# Substitutions in a nanobody against a Streptomyces glycyltransferase

How can a binder cover exposed nonpolar side chains while accommodating the charges around them? This site on the (2E)-enoyl-[ACP] glycyltransferase of Streptomyces coeruleorubidus poses that problem, with methionine, tryptophan, leucine and proline lying among lysines and acidic residues in helices and loops.

Target sequence: MTDEALLTQVLMPYKDHCKYLRSAVVTETDGRASARCEFEIPESCYIDDTGHLNSVEVNICYNQMMYYLVAKSVKEGLGTGFESWTLEDFWKHQLPDILIARFSSNFRRPVNPRVFSGEMEFRSVTRRAPAGGSPFVHADTAFRYWDADAGRCDGEATLAFVNVP

Starting nanobody (VHH) sequence: QVQLVESGGGLVQAGGSLRLSCAASGFTSGIIIMAWFRRAPGKEREFVAAILVNGGKPFYTDSVKGRFTISRDHAKNTVSLQMNSLRPEDTAVYYCAAAKIPTLESEEYDYWGQGTRVTVSA

Predicted structure:
Amino acid sequence: MTDEALLTQVLMPYKDHCKYLRSAVVTETDGRASARCEFEIPESCYIDDTGHLNSVEVNICYNQMMYYLVAKSVKEGLGTGFESWTLEDFWKHQLPDILIARFSSNFRRPVNPRVFSGEMEFRSVTRRAPAGGSPFVHADTAFRYWDADAGRCDGEATLAFVNVP
Amino acid sequence: QVQLVESGGGLVQAGGSLRLSCAASGFTSGIIIMAWFRRAPGKEREFVAAILVNGGKPFYTDSVKGRFTISRDHAKNTVSLQMNSLRPEDTAVYYCAAAKIPTLESEEYDYWGQGTRVTVSA
Repeated sequence: MTDEALLTQVLMPYKDHCKYLRSAVVTETDGRASARCEFEIPESCYIDDTGHLNSVEVNICYNQMMYYLVAKSVKEGLGTGFESWTLEDFWKHQLPDILIARFSSNFRRPVNPRVFSGEMEFRSVTRRAPAGGSPFVHADTAFRYWDADAGRCDGEATLAFVNVP
Repeated sequence: QVQLVESGGGLVQAGGSLRLSCAASGFTSGIIIMAWFRRAPGKEREFVAAILVNGGKPFYTDSVKGRFTISRDHAKNTVSLQMNSLRPEDTAVYYCAAAKIPTLESEEYDYWGQGTRVTVSA
């Protein structure tokens, strides 16, 4: 079930009209965390309605889904690479220290932005401690969005977690 | 430990302005949000305004929107509340508070100042 208090806290930095993530369920399989989410975008936050989920909205929804997945993973002790984090660590790092290094998306068939589903999972998480430098974490992720009418978008993103504990 | 010290309270006529300041000292790492709450005579403490430390995003209760402005001085670890167009119903003790999680609920704030009194006369 969605951790409603956590979702509210994760989304607190977003402007009210840009809070698209409505629900999320996080699970762990073979040490890798994943999220299954529901989204609503009643209207675009920056452009007139295009009638479909656009690339900016894909990124915004990915950010919100990803923040929730990481926060929930930290809270529940899920996923490789987060064993040393507390939620207090997450709140300090959420905005300045969780970076998207690469992002790609494929639009297979237009997705209805009004109501749609998404999911993401961690594929790999690598902690690095360079000599003379601060440790950081790289994570490869995959994501997908779909609607009730065969709309489909999918992609991959690489995350960098800097200044980690 | 974190210490919060408010200043700037006083007596002002309706329509006037005051600027409250809150200085944070001690081990302030981990503070995520700073806020002002107020307690009017005979009432429970209520949320007034807050500001996220990292992004500076402000939050306001509806009755003060457009009249009060919260801001943060990064260099001095201070938060300020500019209160314009003051009304008698703004009369209260104003408390500075800080929390280690993003919240507007007073019960979740970890650190509190002693308060500064604001009185707005008709």

All structures and binding effects described here are computed, and none is measured. Numbering runs sequentially along each chain and follows no antibody scheme. Each variant makes one substitution in the incumbent, the best design so far, and is compared with it.

## G to S at position 55

Q: What does G to S at position 55, in CDR2, do?

A: Predicted binding is weaker, and the starting design remains the incumbent. Neither residue contacts the target steadily. Elsewhere, among other shifts, binder K57 gains a salt bridge to target D16 while binder K100 loses one to target E88. Glycine may permit a loop shape that serine strains.

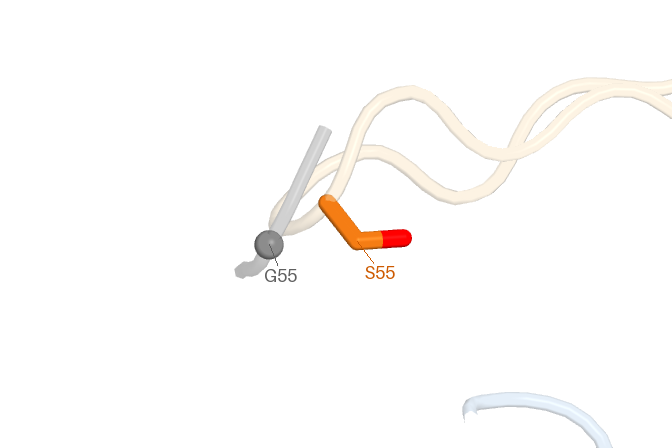
G to S at position 55, with no target residue near enough to draw; close-ups show old side chains in gray, new ones in orange and target residues in blue. In every panel, a dashed line is a polar contact in that particular model; the text follows the consensus of the predictions, so the two can differ.

## F to W at position 59

Q: How does F to W at position 59, in CDR2, fare?

A: It brings a large predicted loss and is dropped. Binder F59 rests against target M12, whereas the tryptophan variant cannot be placed reliably on the target. The double ring may be too bulky for this spot.

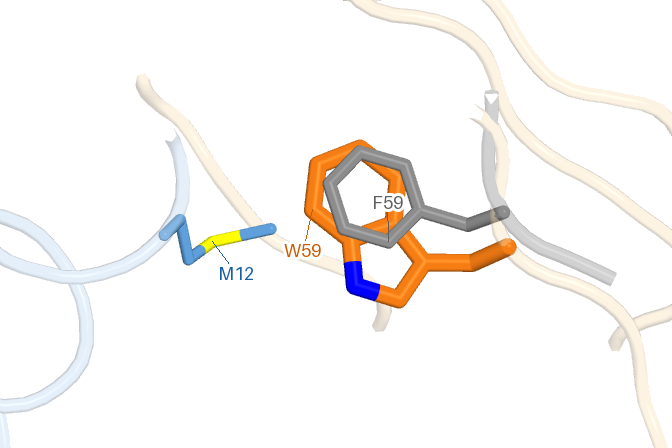
F to W at position 59, with target M12.

## S to D at position 29

Q: What follows from S to D at position 29, in CDR1?

A: Predicted affinity is higher, and this variant becomes the incumbent. Serine has no lasting contact, but D29 lies against target K92 and forms a salt bridge with it. Pairing with this helical lysine plausibly outweighs the accompanying loss of the bridge between binder K100 and target E88.

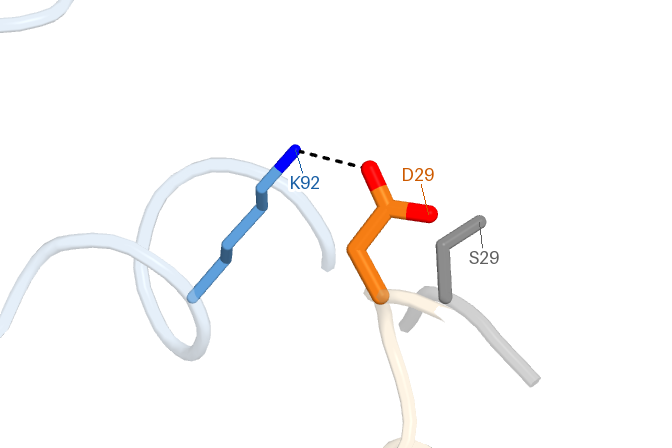
S to D at position 29, with target K92.

## I to P at position 101

Q: What is the effect of I to P at position 101, in CDR3?

A: The predicted effect is negative, so isoleucine stays. I101 sits against target W91, while proline only grazes target Q9 and W91. Binder K100 regains its salt bridge, but this apparently cannot offset looser packing or the constraint of a second consecutive proline.

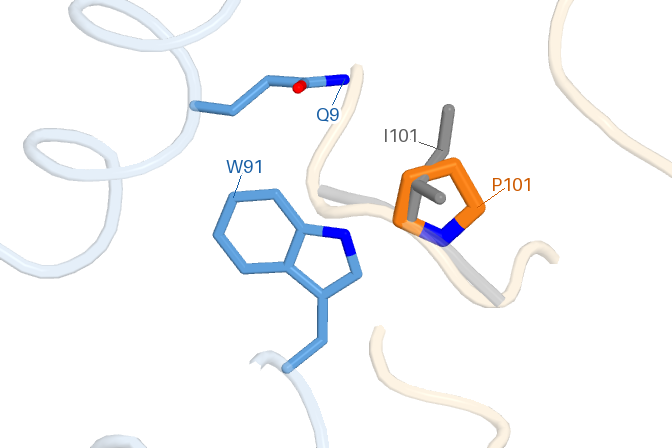
I to P at position 101, with target Q9 and W91.

## K to Y at position 100

Q: How does K to Y at position 100, in CDR3, compare?

A: Predicted binding is much weaker, and lysine is kept. Binder K100 lies against target E88, and with tyrosine no dependable binding arrangement emerges. A flexible, positive side chain probably suits this acidic neighbor better than a rigid ring does.

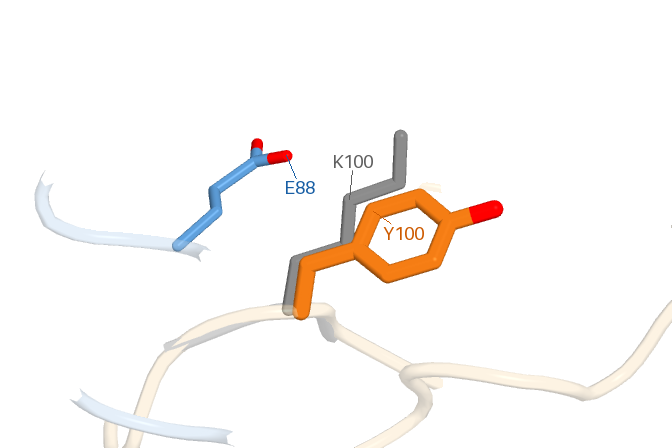
K to Y at position 100, with target E88.

## I to D at position 32

Q: What happens with I to D at position 32, in CDR1?

A: Predicted affinity is about the same, and the incumbent stands. I32 touches target W91, while aspartate finds no steady partner. The nanobody also sits differently on the target, so the tie does not show that the original arrangement tolerates a charge here.

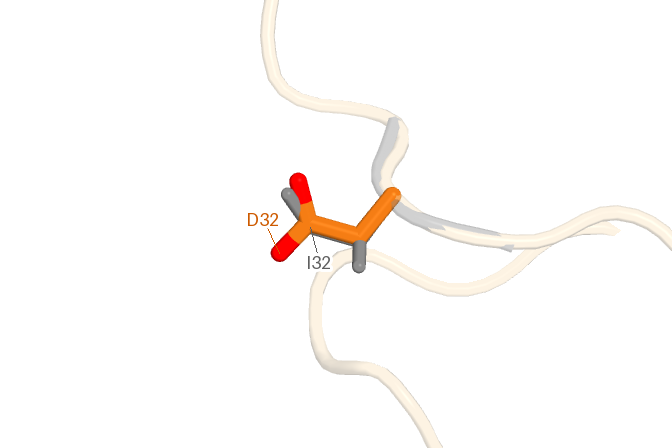
I to D at position 32, with the old binder laid onto the new pose and no target residue near enough to draw.

## F to Y at position 59

Q: What does F to Y at position 59 do?

A: It is predicted to be harmful and is set aside. Tyrosine keeps the contact with target M12 and adds a hydrogen bond to its backbone, but binder K100 loses touch with target E88. The new bond may not repay the cost of stripping water from the hydroxyl and making room for it.

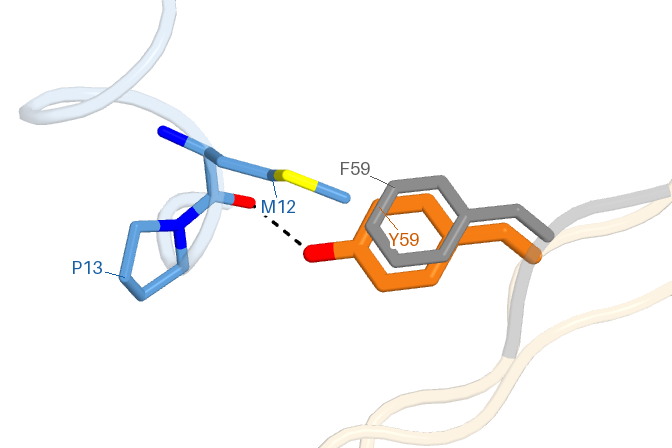
F to Y at position 59, with target M12 and P13.

## I to V at position 101

Q: How does I to V at position 101 fare?

A: It is predicted to be harmless, without displacing the incumbent. Valine still meets target W91, and binder K100 recovers its salt bridge to target E88. The extra carbon of isoleucine appears dispensable.

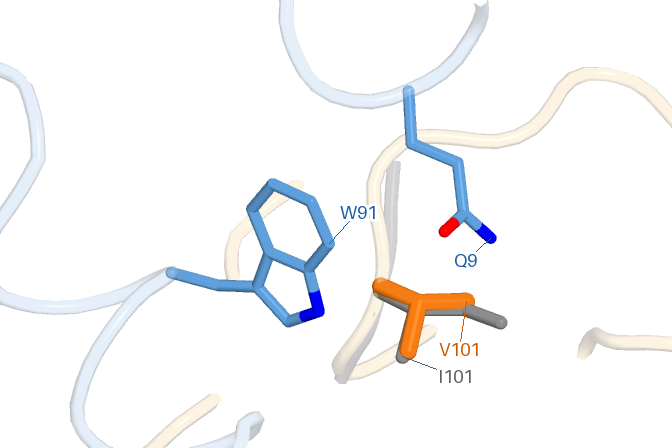
I to V at position 101, with target Q9 and W91.

## D to W at position 29

Q: What comes of D to W at position 29?

A: Predicted affinity is far lower, so aspartate stays. The substitution removes the charge that pairs with target K92, and the variant has no trustworthy modelled complex. Since uncharged serine does allow a defined interface, tryptophan's bulk probably contributes too.

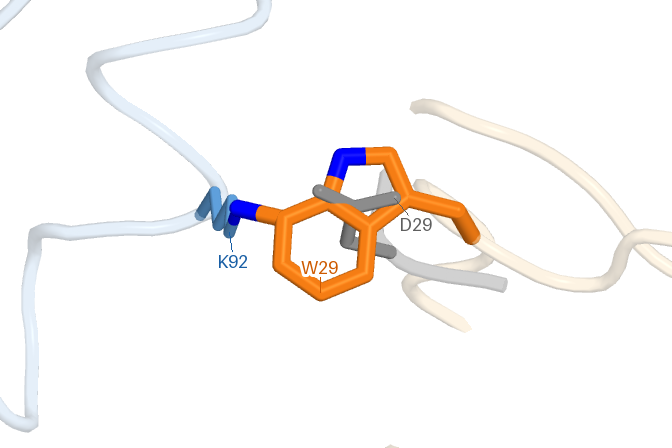
D to W at position 29, with target K92.

## F to I at position 59

Q: What is the effect of F to I at position 59?

A: The predicted effect is neutral, and phenylalanine remains. Isoleucine also nestles against target M12, suggesting that a nonpolar side chain can serve without being aromatic. Binder N54 gains contacts with target K92 and P96, while binder L104 leaves M12.

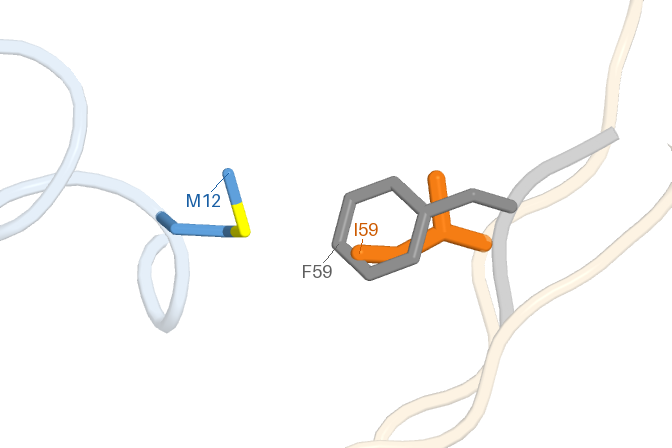
F to I at position 59, with target M12.

## I to S at position 101

Q: How does I to S at position 101 compare?

A: Predicted binding is essentially unchanged, and the incumbent holds. Even serine reaches target W91. The backbone of binder P102 gains a hydrogen bond to target Q9, binder K100 regains its salt bridge, and target M12 trades contact with binder L104 for L52. Together these shifts yield no clear advantage.

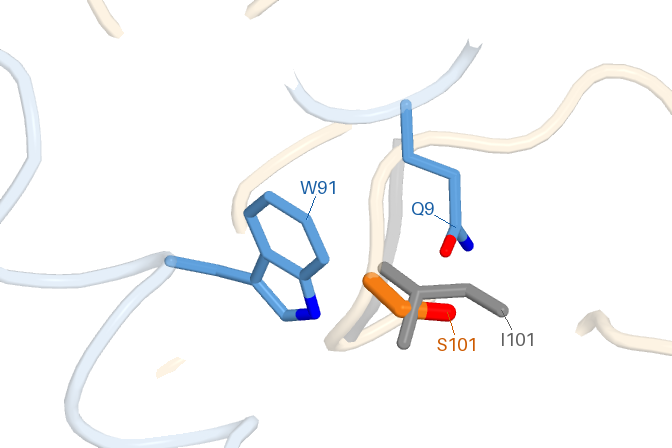
I to S at position 101, with target Q9 and W91.

## N to R at position 54

Q: What happens with N to R at position 54, in CDR2?

A: The result is a predicted gain, and R54 joins D29 in the incumbent. Asparagine only brushes target K92, L95 and P96, whereas arginine settles against L95 and P96. No salt bridge appears, so the benefit may come from its long side chain covering these nonpolar loop residues.

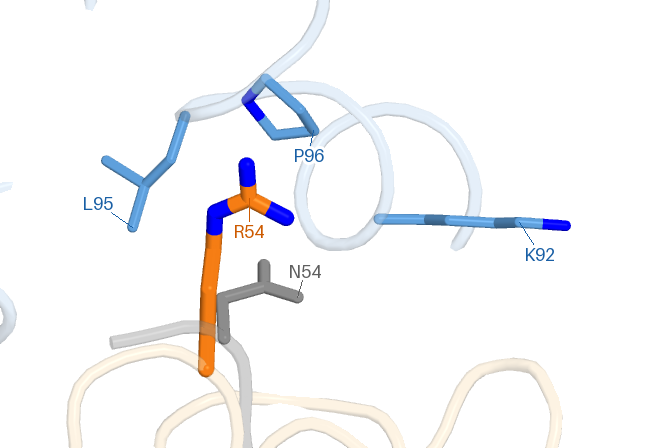
N to R at position 54, with target K92, L95 and P96.

## D to N at position 110

Q: What does D to N at position 110, in CDR3, do?

A: Predicted affinity hardly moves, and the substitution is not kept. Neither residue engages the target consistently, which is probably why removing the charge matters little.

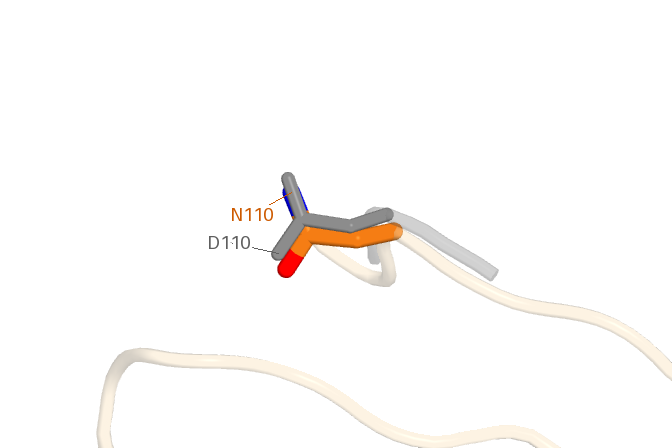
D to N at position 110, with no target residue near enough to draw.

## P to F at position 102

Q: How does P to F at position 102, in CDR3, fare?

A: The predicted effect is strongly negative, so proline stays. P102 fits against target Q9, M12 and W91 at once, while phenylalanine leaves the nanobody's placement uncertain. A large ring may crowd this junction, and the loop also loses proline's backbone restraint.

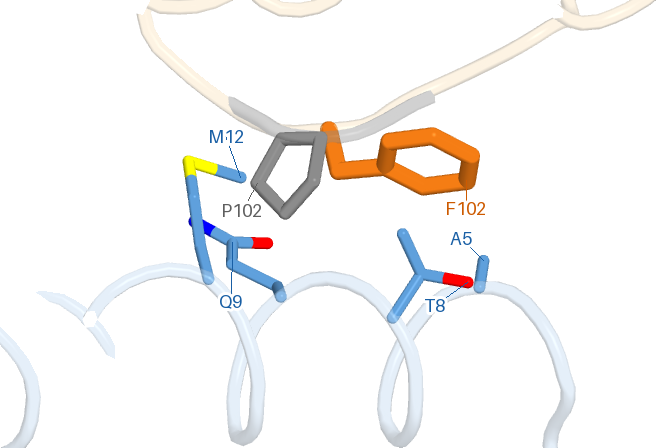
P to F at position 102, with the old binder laid onto the new pose and target A5, T8, Q9 and M12 drawn.

## L to Y at position 52

Q: What follows from L to Y at position 52, in CDR2?

A: There is no clear predicted gain or loss, and leucine remains. Tyrosine preserves the contact with target P13 and extends to target L95, while binder P102 gains a backbone hydrogen bond to target Q9. The added contacts do not explain the tie.

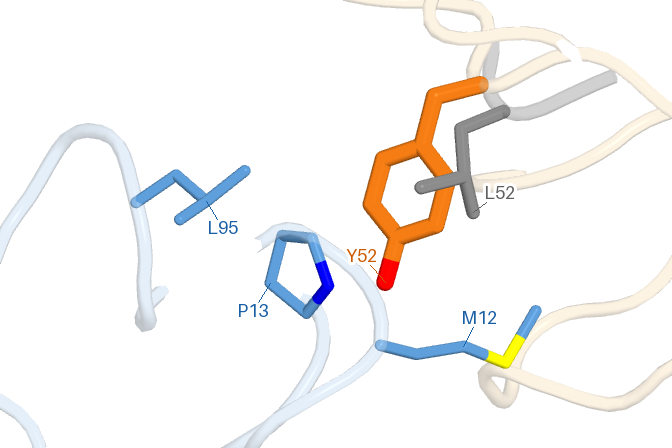
L to Y at position 52, with target M12, P13 and L95.

## I to V at position 32

Q: What is the effect of I to V at position 32?

A: Predicted binding is probably weaker, and the incumbent is retained. Both residues touch target W91, and binder I101 picks up a contact with target Q9. The shorter valine may cover the tryptophan less fully, though the contacts do not establish this.

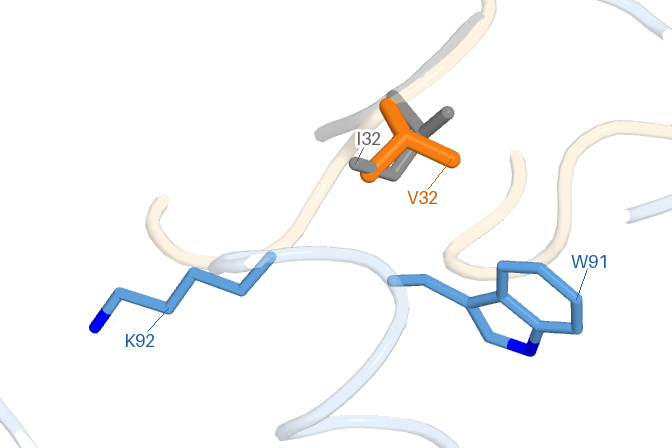
I to V at position 32, with target W91 and K92.

## R to E at position 54

Q: How does R to E at position 54 compare?

A: Predicted affinity is lower, so arginine stays. Glutamate keeps the contact with target L95 but loses target P96. Like asparagine, it is shorter than arginine, which points to reach as a factor, although the reversed charge could also matter.

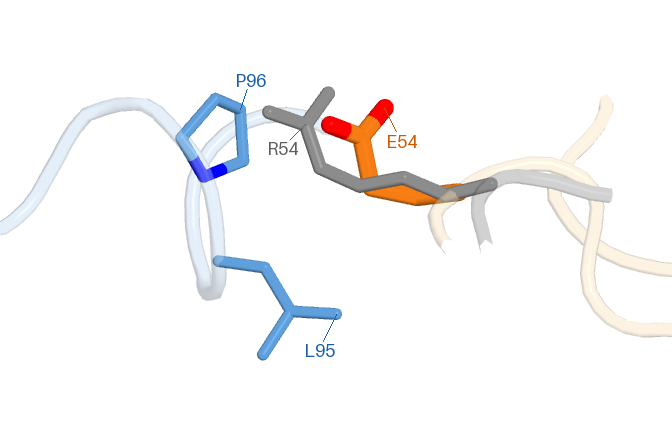
R to E at position 54, with target L95 and P96.

## I to A at position 101

Q: What comes of I to A at position 101?

A: It is predicted to be helpful and enters the incumbent. Alanine maintains contact with target W91, and the backbone of binder P102 gains a hydrogen bond to target Q9. Serine allows the same bond without a predicted gain, so the bond alone is not the explanation. Alanine may offer a useful balance, being smaller than isoleucine or valine, less polar than serine and less constraining than proline.

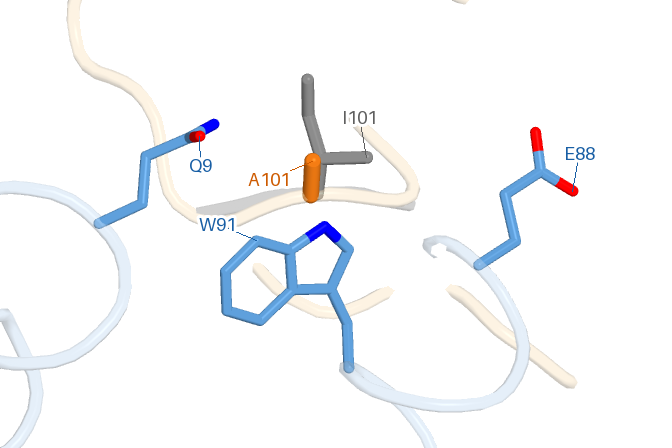
I to A at position 101, with target Q9, E88 and W91.

## The resulting design and what the target wants

The best design overall combines S to D at position 29, N to R at position 54 and I to A at position 101. Its predicted binding is far stronger than that of the start, and its interface is modelled with confidence.

Final sequence: QVQLVESGGGLVQAGGSLRLSCAASGFTDGIIIMAWFRRAPGKEREFVAAILVRGGKPFYTDSVKGRFTISRDHAKNTVSLQMNSLRPEDTAVYYCAAAKAPTLESEEYDYWGQGTRVTVSA

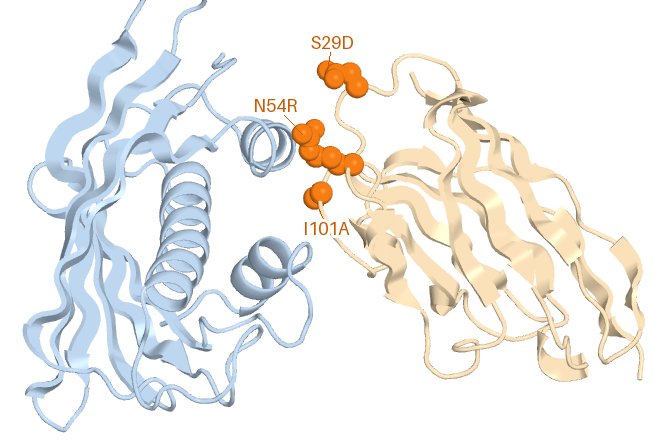
The whole final complex, with the target in pale blue, the binder in pale orange and side chains that differ from the start as orange spheres.

The predictions favor closely fitted nonpolar side chains around target M12 and W91. On the binder, that means proline at 102, alanine at 101, phenylalanine or isoleucine at 59, and probably isoleucine at 32. Binder L52 covers target P13, and binder K57 hydrogen bonds to the backbone of target M12 and Y14, although no variant tests that lysine.

Around this core, they favor an acidic residue at binder position 29 for target K92, a long arginine at 54 across target L95 and P96, lysine at 100 beside target E88, and glycine at 55. They weigh most heavily against tryptophan at 29 or 59, tyrosine at 100 and phenylalanine at 102, and also disfavor tyrosine at 59, proline at 101, glutamate at 54 and serine at 55.